The target is RNA polymerase sigma factor 70 region 4 type 2 domain-containing protein, from Mycobacterium.

Target sequence, possibly a single domain: MKAQGIEALGALFDRAAVSEALDRLEQSHREVFVRAYCLRWTTRRIAADLNITEPVVKCRLHHALHALRRDLDYLLPHRR

Starting nanobody binder, numbered sequentially along the chain: EVQLVESGGGLVQAGGSLRLSCVASGIDFDSENMAWYRQPPGNERDWVATIVFSTTVYADSVKGRFTVSRDNAKNTLYLQMNSLEPEDTATYYCWDDKRDIWGQGTLVTVSS

Computed backbone of the complex, before any changes:
Amino acid sequence: MKAQGIEALGALFDRAAVSEALDRLEQSHREVFVRAYCLRWTTRRIAADLNITEPVVKCRLHHALHALRRDLDYLLPHRR
Amino acid sequence: EVQLVESGGGLVQAGGSLRLSCVASGIDFDSENMAWYRQPPGNERDWVATIVFSTTVYADSVKGRFTVSRDNAKNTLYLQMNSLEPEDTATYYCWDDKRDIWGQGTLVTVSS
């Protein structure tokens, strides 16, 4: 995700579908995801900004990525 | 060349409102991810708000008071700022993730 940037999702999926998947994230997962992948912040900066620990940041990123992959994976137009 | 130009800054009393604009020139407005940052006098640049696709996310200090939006037909990103406080005094910058470029900034001064 990070190496490809958020723009890559717009190239693979309908923009409305990506936005709906982001909106379905729990707020705590969405705010960490956006800071990491849209704002390109380090986990340390995210932790300081949200007043949480880096392990919590990493855990929330894991859950956010997992949820997004589930919501978007079956929308790919072909194959498995 | 691609440029971002902010406008709409100025002097406003506490409790007031301002609307900032960031106009992109030299490109189709095709970035999915854009943000507003601000730099208070003598301080580092801080993130304010972002719009990614149609999803918006805000810094805790501005939630409920500021709204980011965009009009792709006009190549413009907006920041509506309500209930302004002196702590909101800063130069405001827009940022485009796709090209990693910044505007020149527009100064907002909030008097008590």

Every structure and change in binding described here is a prediction, not a measurement.

What does E32D do in the binder's CDR1? E32 lies against the target's E7 and R15, forming a salt bridge with R15 and a backbone hydrogen bond to the like-charged E7.

Predicted binding is weaker, so the starting design remains the running best. D32 makes no lasting contact, and the binder's N33 loses the target's I6 and C38. The shorter side chain probably cannot reach R15.

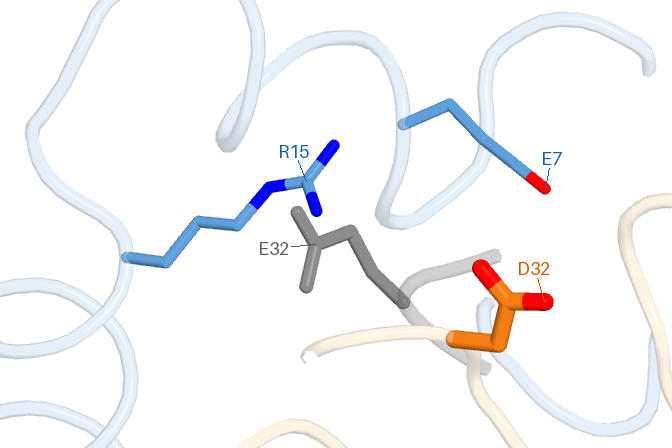
E32D beside target E7 and R15, with the old side chain in gray, the new one in orange and target residues in blue. Only one of the repeated predictions is pictured each time, with dashes for its possible hydrogen bonds; the text counts only contacts that most of the models share.

How does A59K fare in CDR2? The alanine only grazes the target's R35.

The mutation is predicted to be tolerated but brings no gain, and it is not kept. K59 finds no steady partner, which suggests that this position lies at the margin of the interface.

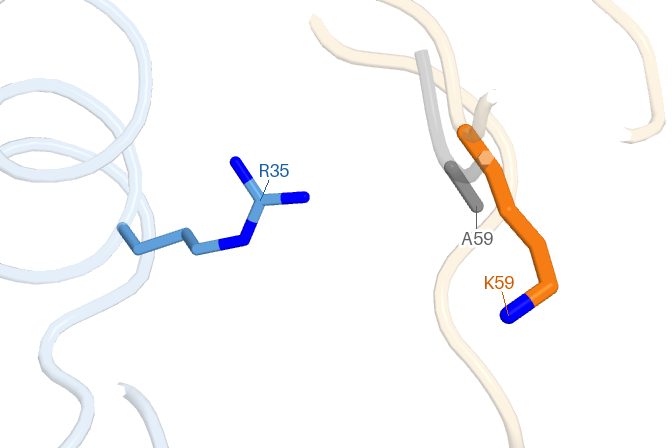
A59K near target R35.

What happens with E32F? This replaces the binder glutamate that pairs with the target's R15 and sits close to its E7.

The mutation is predicted to be advantageous, and the variant becomes the running best. F32 rests against the target's I6, E7, G10, R15 and V18, while the binder's F53 gives up I6, G10 and V18 and picks up target S19. Covering this helical surface with a ring, and removing a negative charge near E7, probably outweighs the lost salt bridge.

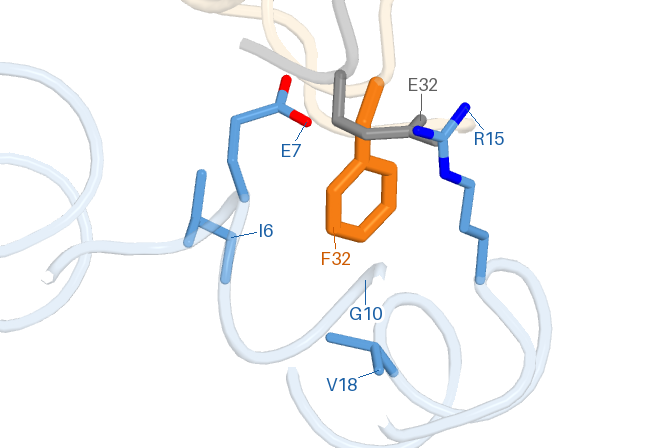
E32F with target I6, E7, G10, R15 and V18.

Does K98R in CDR3 make a difference? K98 touches the target's E7 and lies near its positively charged R15.

Predicted binding is essentially unchanged, and K98 stays. Arginine has the same charge and the same neighbors, so it seems to do the same job.

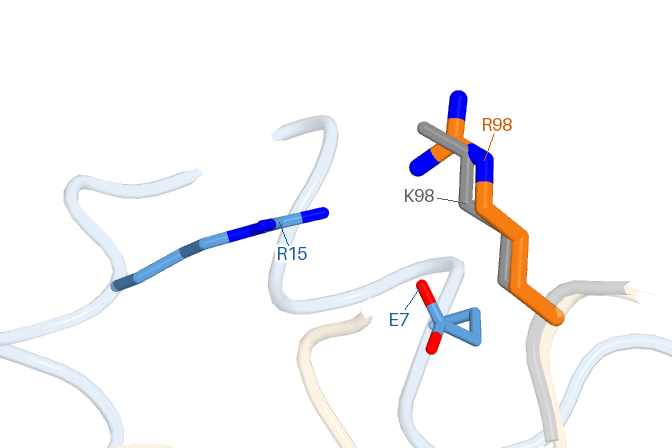
K98R with target E7 and R15.

What comes of combining S31Q, F53S and K98R? The binder's S31 brushes target R15, F53 covers target R15, A16 and S19, and K98 touches target E7.

The result is a predicted loss, and none of the three is kept. Q31 has no steady contact and S53 retains only R15, although R98 forms a salt bridge with E7. Losing the ring's packing is a plausible cause, but this variant does not isolate it.

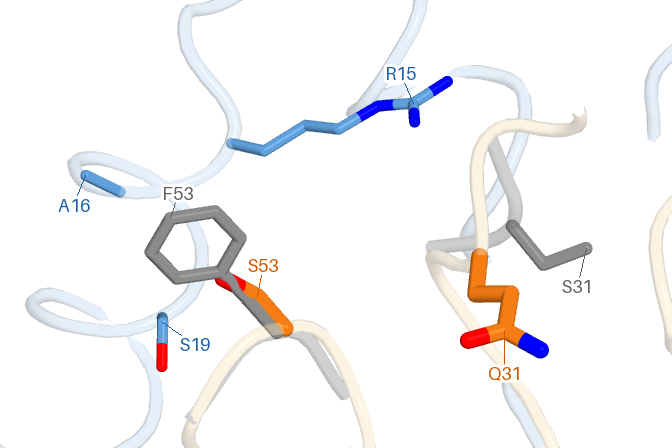
F53S and S31Q with target R15, A16 and S19.

How does the interface respond to T55L in CDR2? T55 hydrogen-bonds to the target's S19 and D23 and leans on its L22.

This mutation is predicted to be harmful, so T55 stays. L55 touches target L22 and R30 but makes none of those hydrogen bonds, and the binder's T50 and V52 lose contact with target V34 and L22, respectively. Extra hydrocarbon apparently cannot replace the threonine hydroxyl at this polar spot.

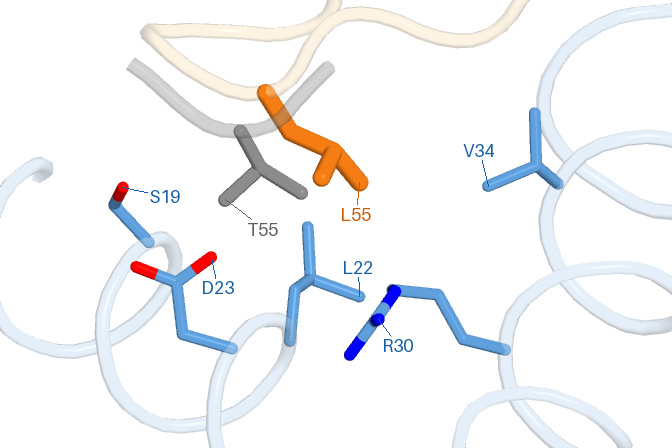
T55L with target S19, L22, D23, R30 and V34.

What about T50I, also in CDR2? In the running best, T50 touches only the target's V34.

There is a predicted gain, and T50I joins E32F in the running best. I50 keeps V34 and also reaches target C38 and L39. Isoleucine is branched like threonine but larger and nonpolar, which likely suits this hydrophobic patch.

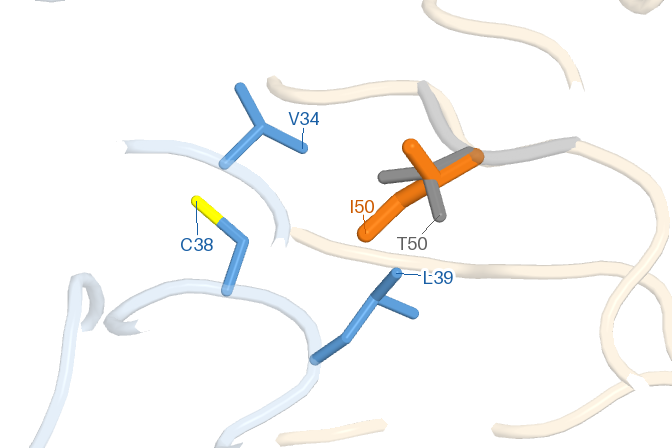
T50I with target V34, C38 and L39.

What is the effect of S54E? The binder's S54 hydrogen-bonds to the target's S19 through both its backbone and its side chain.

Binding is predicted to weaken, and the serine is retained. E54 only skims S19, and the binder's V52 and D30 lose their backbone hydrogen bonds to target S19 and R15, respectively. The glutamate may shift the loop, perhaps because the target's acidic D23 lies one helical turn from S19.

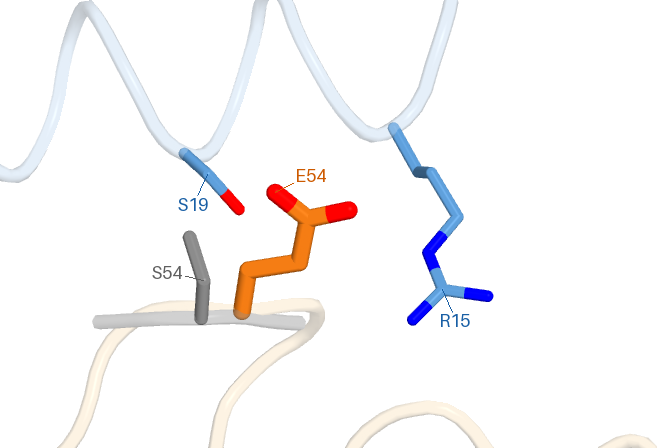
S54E with target R15 and S19.

Does F53I change the picture? The binder's F53 lies across the target's R15, A16 and S19.

The swap is predicted to be harmless, with no clear benefit, so the running best stands. I53 contacts target R15, V18 and S19, while small gains and losses appear elsewhere. An aromatic ring does not seem essential here when another hydrophobic side chain takes its place.

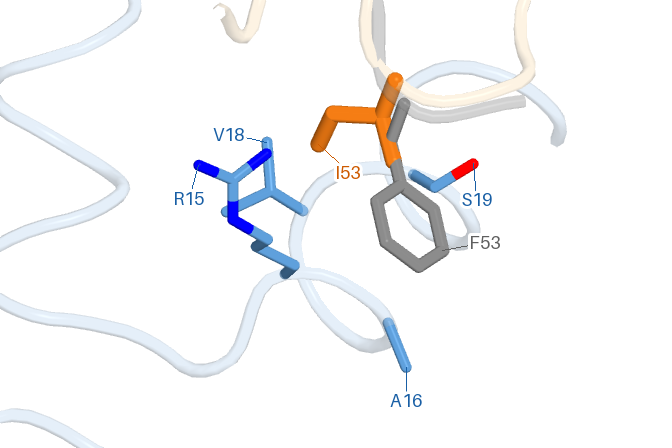
F53I with target R15, A16, V18 and S19.

How do A35M, T55R and D97Q behave together? The binder's A35 just reaches target L39, and T55 hydrogen-bonds to target S19 and D23. In CDR3, D97 forms a salt bridge with target R40 while lying near the like-charged E7.

The combination is predicted to be severely damaging and is discarded. The binder cannot be placed on the target with confidence, so no new contacts can explain the result. Losing T55's hydrogen bonds would fit the T55L outcome, but any of the three mutations could contribute.

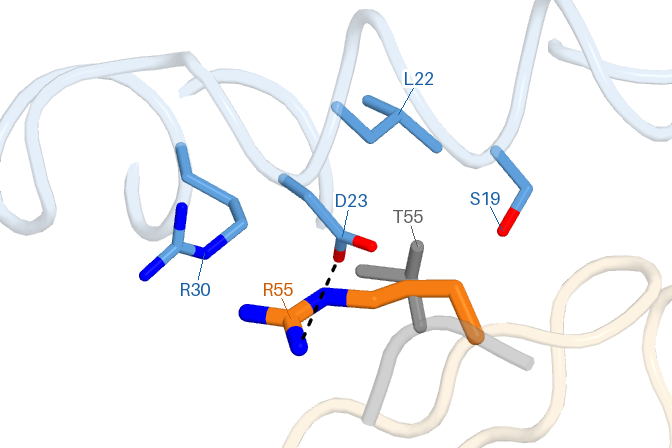
T55R with target S19, L22, D23 and R30.

What does K98R do now that the binder carries I50? K98 still rests on the target's E7, close to its R15.

Predicted binding again holds about level, and lysine stays. This time R98 makes only glancing contact with E7, suggesting that little depends on the exact fit here.

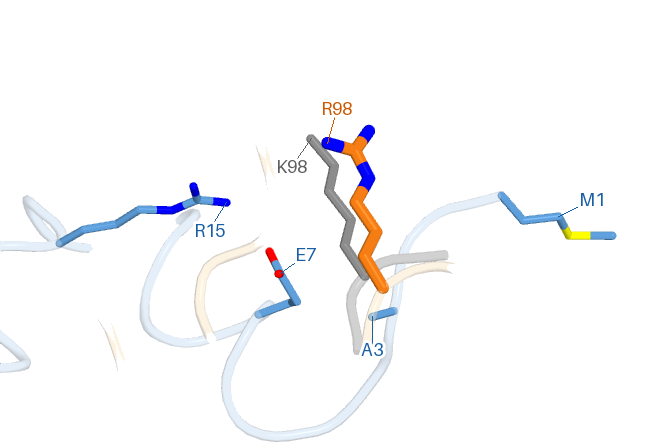
K98R with target M1, A3, E7 and R15.

What follows from making F53I, D97G and R99H at once? The binder's F53 contacts target R15, A16 and S19, D97 pairs with target R40 near E7, and R99 has no steady partner.

Together they are predicted to be helpful, and all three enter the running best. I53 touches target R15, V18 and S19, G97 makes a backbone hydrogen bond to R40, and H99 has no lasting contact. The binder's D30 trades a backbone hydrogen bond to R15 for a salt bridge, and its W95 gains contact with target L39.

Glycine may relieve repulsion from E7 and let CDR3 settle. F53I alone makes little difference, which hints at a role for the CDR3 mutations, but no single mutation can be credited.

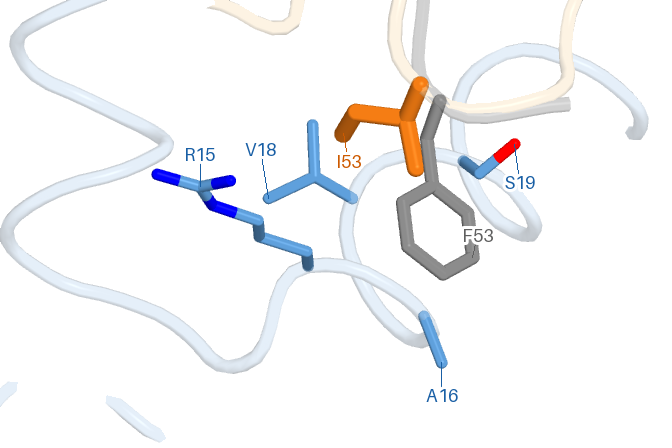
F53I, one of this variant's three mutations, with target R15, A16, V18 and S19.

How does S54R compare with the running best? The binder's S54 still holds target S19 through backbone and side-chain hydrogen bonds.

Arginine is predicted to be tolerated, though no better, and is not adopted. R54 loses the side-chain bond but keeps the backbone one. Since S54E loses both, the backbone bond appears to matter more than the serine hydroxyl.

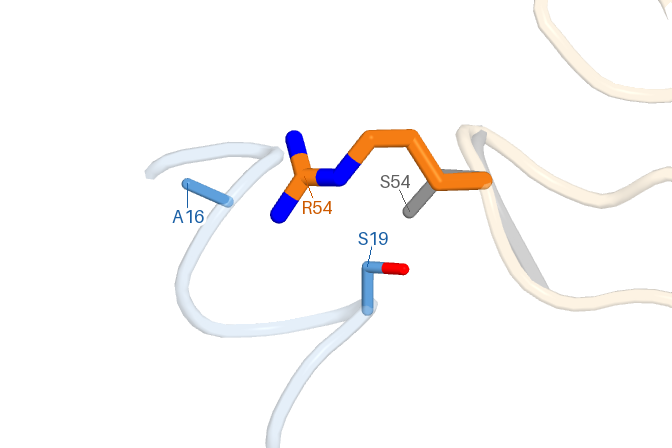
S54R with target A16 and S19.

What does T55F bring? The binder's T55 remains hydrogen-bonded to the target's S19 and D23 and in contact with its L22.

The predicted loss is large, so threonine stays. F55 touches only target R30, and the salt bridge between binder K63 and target E31 disappears. As with leucine, a bulkier side chain without a hydroxyl seems unable to occupy the threonine's site.

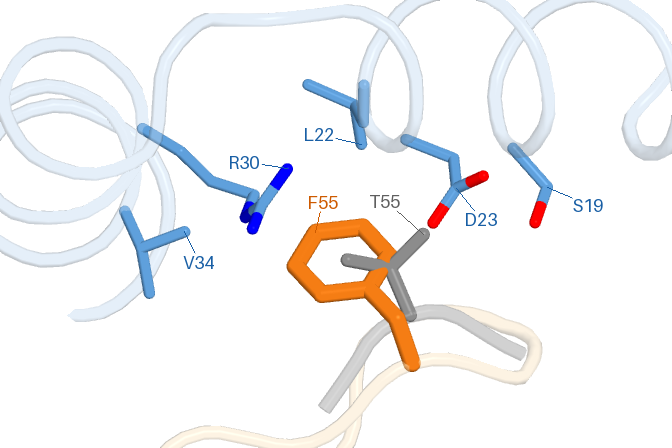
T55F with target S19, L22, D23, R30 and V34.

How does G97N play out? The binder's G97 has no side chain and bonds to the target's R40 through its backbone.

Predicted binding is weaker, and glycine is retained. N97 keeps the backbone bond and even adds another hydrogen bond to R40, so the contacts do not explain the loss. The loop may favor a shape that glycine adopts more easily.

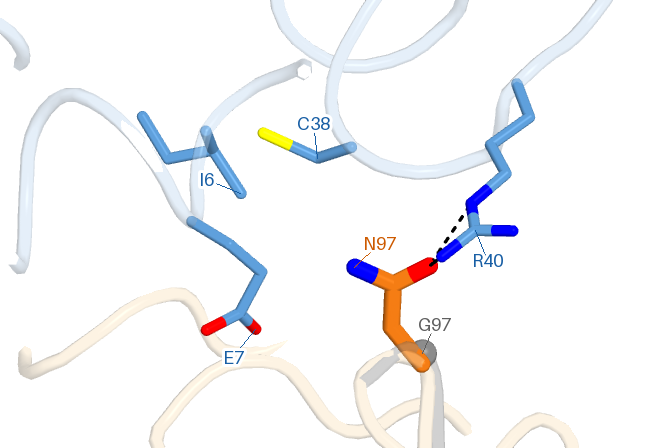
G97N with target I6, E7, C38 and R40.

What happens when N33R is combined with the reversions I50T and I53F? The binder's N33 touches target I6 and C38 and hydrogen-bonds to the C38 backbone. I50 covers target V34, C38 and L39, and I53 meets target R15, V18 and S19.

Predicted binding is far weaker, and the running best is unchanged. R33 keeps the asparagine's contacts and gains a salt bridge with target E7, but sits near the positive target R40. T50 lacks the C38 contact, and F53 moves onto target I6 and G10 as the binder's F32 loses G10. In the framework, Y37 loses target L39 and K63 loses target E31.

Undoing T50I probably accounts for part of the loss. Repulsion or crowding around R33 may add to it, although the effects cannot be separated.

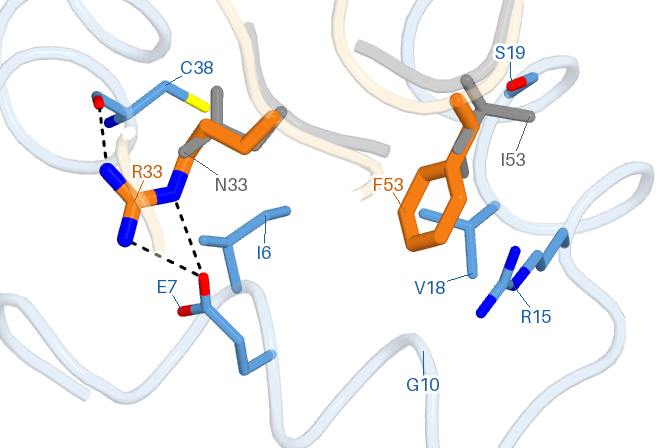
N33R and I53F with target I6, E7, G10, R15, V18, S19 and C38.

The best design overall carries E32F, T50I, F53I, D97G and R99H. Its predicted binding is far stronger than that of the starting design, and its interface is modelled with confidence.

Its sequence is: EVQLVESGGGLVQAGGSLRLSCVASGIDFDSFNMAWYRQPPGNERDWVAIIVISTTVYADSVKGRFTVSRDNAKNTLYLQMNSLEPEDTATYYCWDGKHDIWGQGTLVTVSS

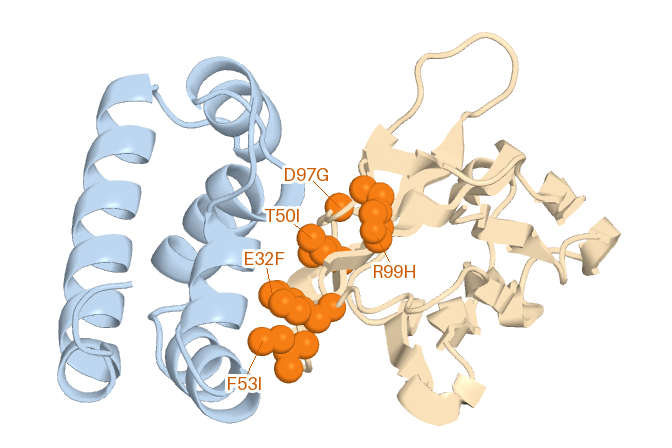
The whole final complex, with the target in pale blue, the binder in pale orange and the side chains that differ from the start as orange spheres.

For this target, the predictions favor hydrophobic cover on two patches. On the first, the binder's F32 spreads over target I6, E7, G10 and R15, with isoleucine or phenylalanine at binder position 53 alongside. On the second, the binder's I50 meets target V34, C38 and L39, supported by its own N33, Y37, W47, V52, V57 and W95.

Around these patches, the predictions favor well-placed polar contacts. Binder position 55 does best as a small, hydroxyl-bearing threonine bonded to target S19 and D23, and position 54 accepts serine or arginine, both of which keep the backbone bond to S19. Glycine is preferred to asparagine at binder position 97, beside target R40, while lysine and arginine serve about equally at 98. In the best model, the binder's D30 and K63 add salt bridges to target R15 and E31, respectively.

The predictions argue against an acidic side chain at binder position 32, glutamate at 54 and bulky replacements at 55. Serine at 53 and arginine at 33 are also suspect, though each appears only alongside other mutations. An added hydrogen bond or salt bridge does not by itself ensure stronger predicted binding.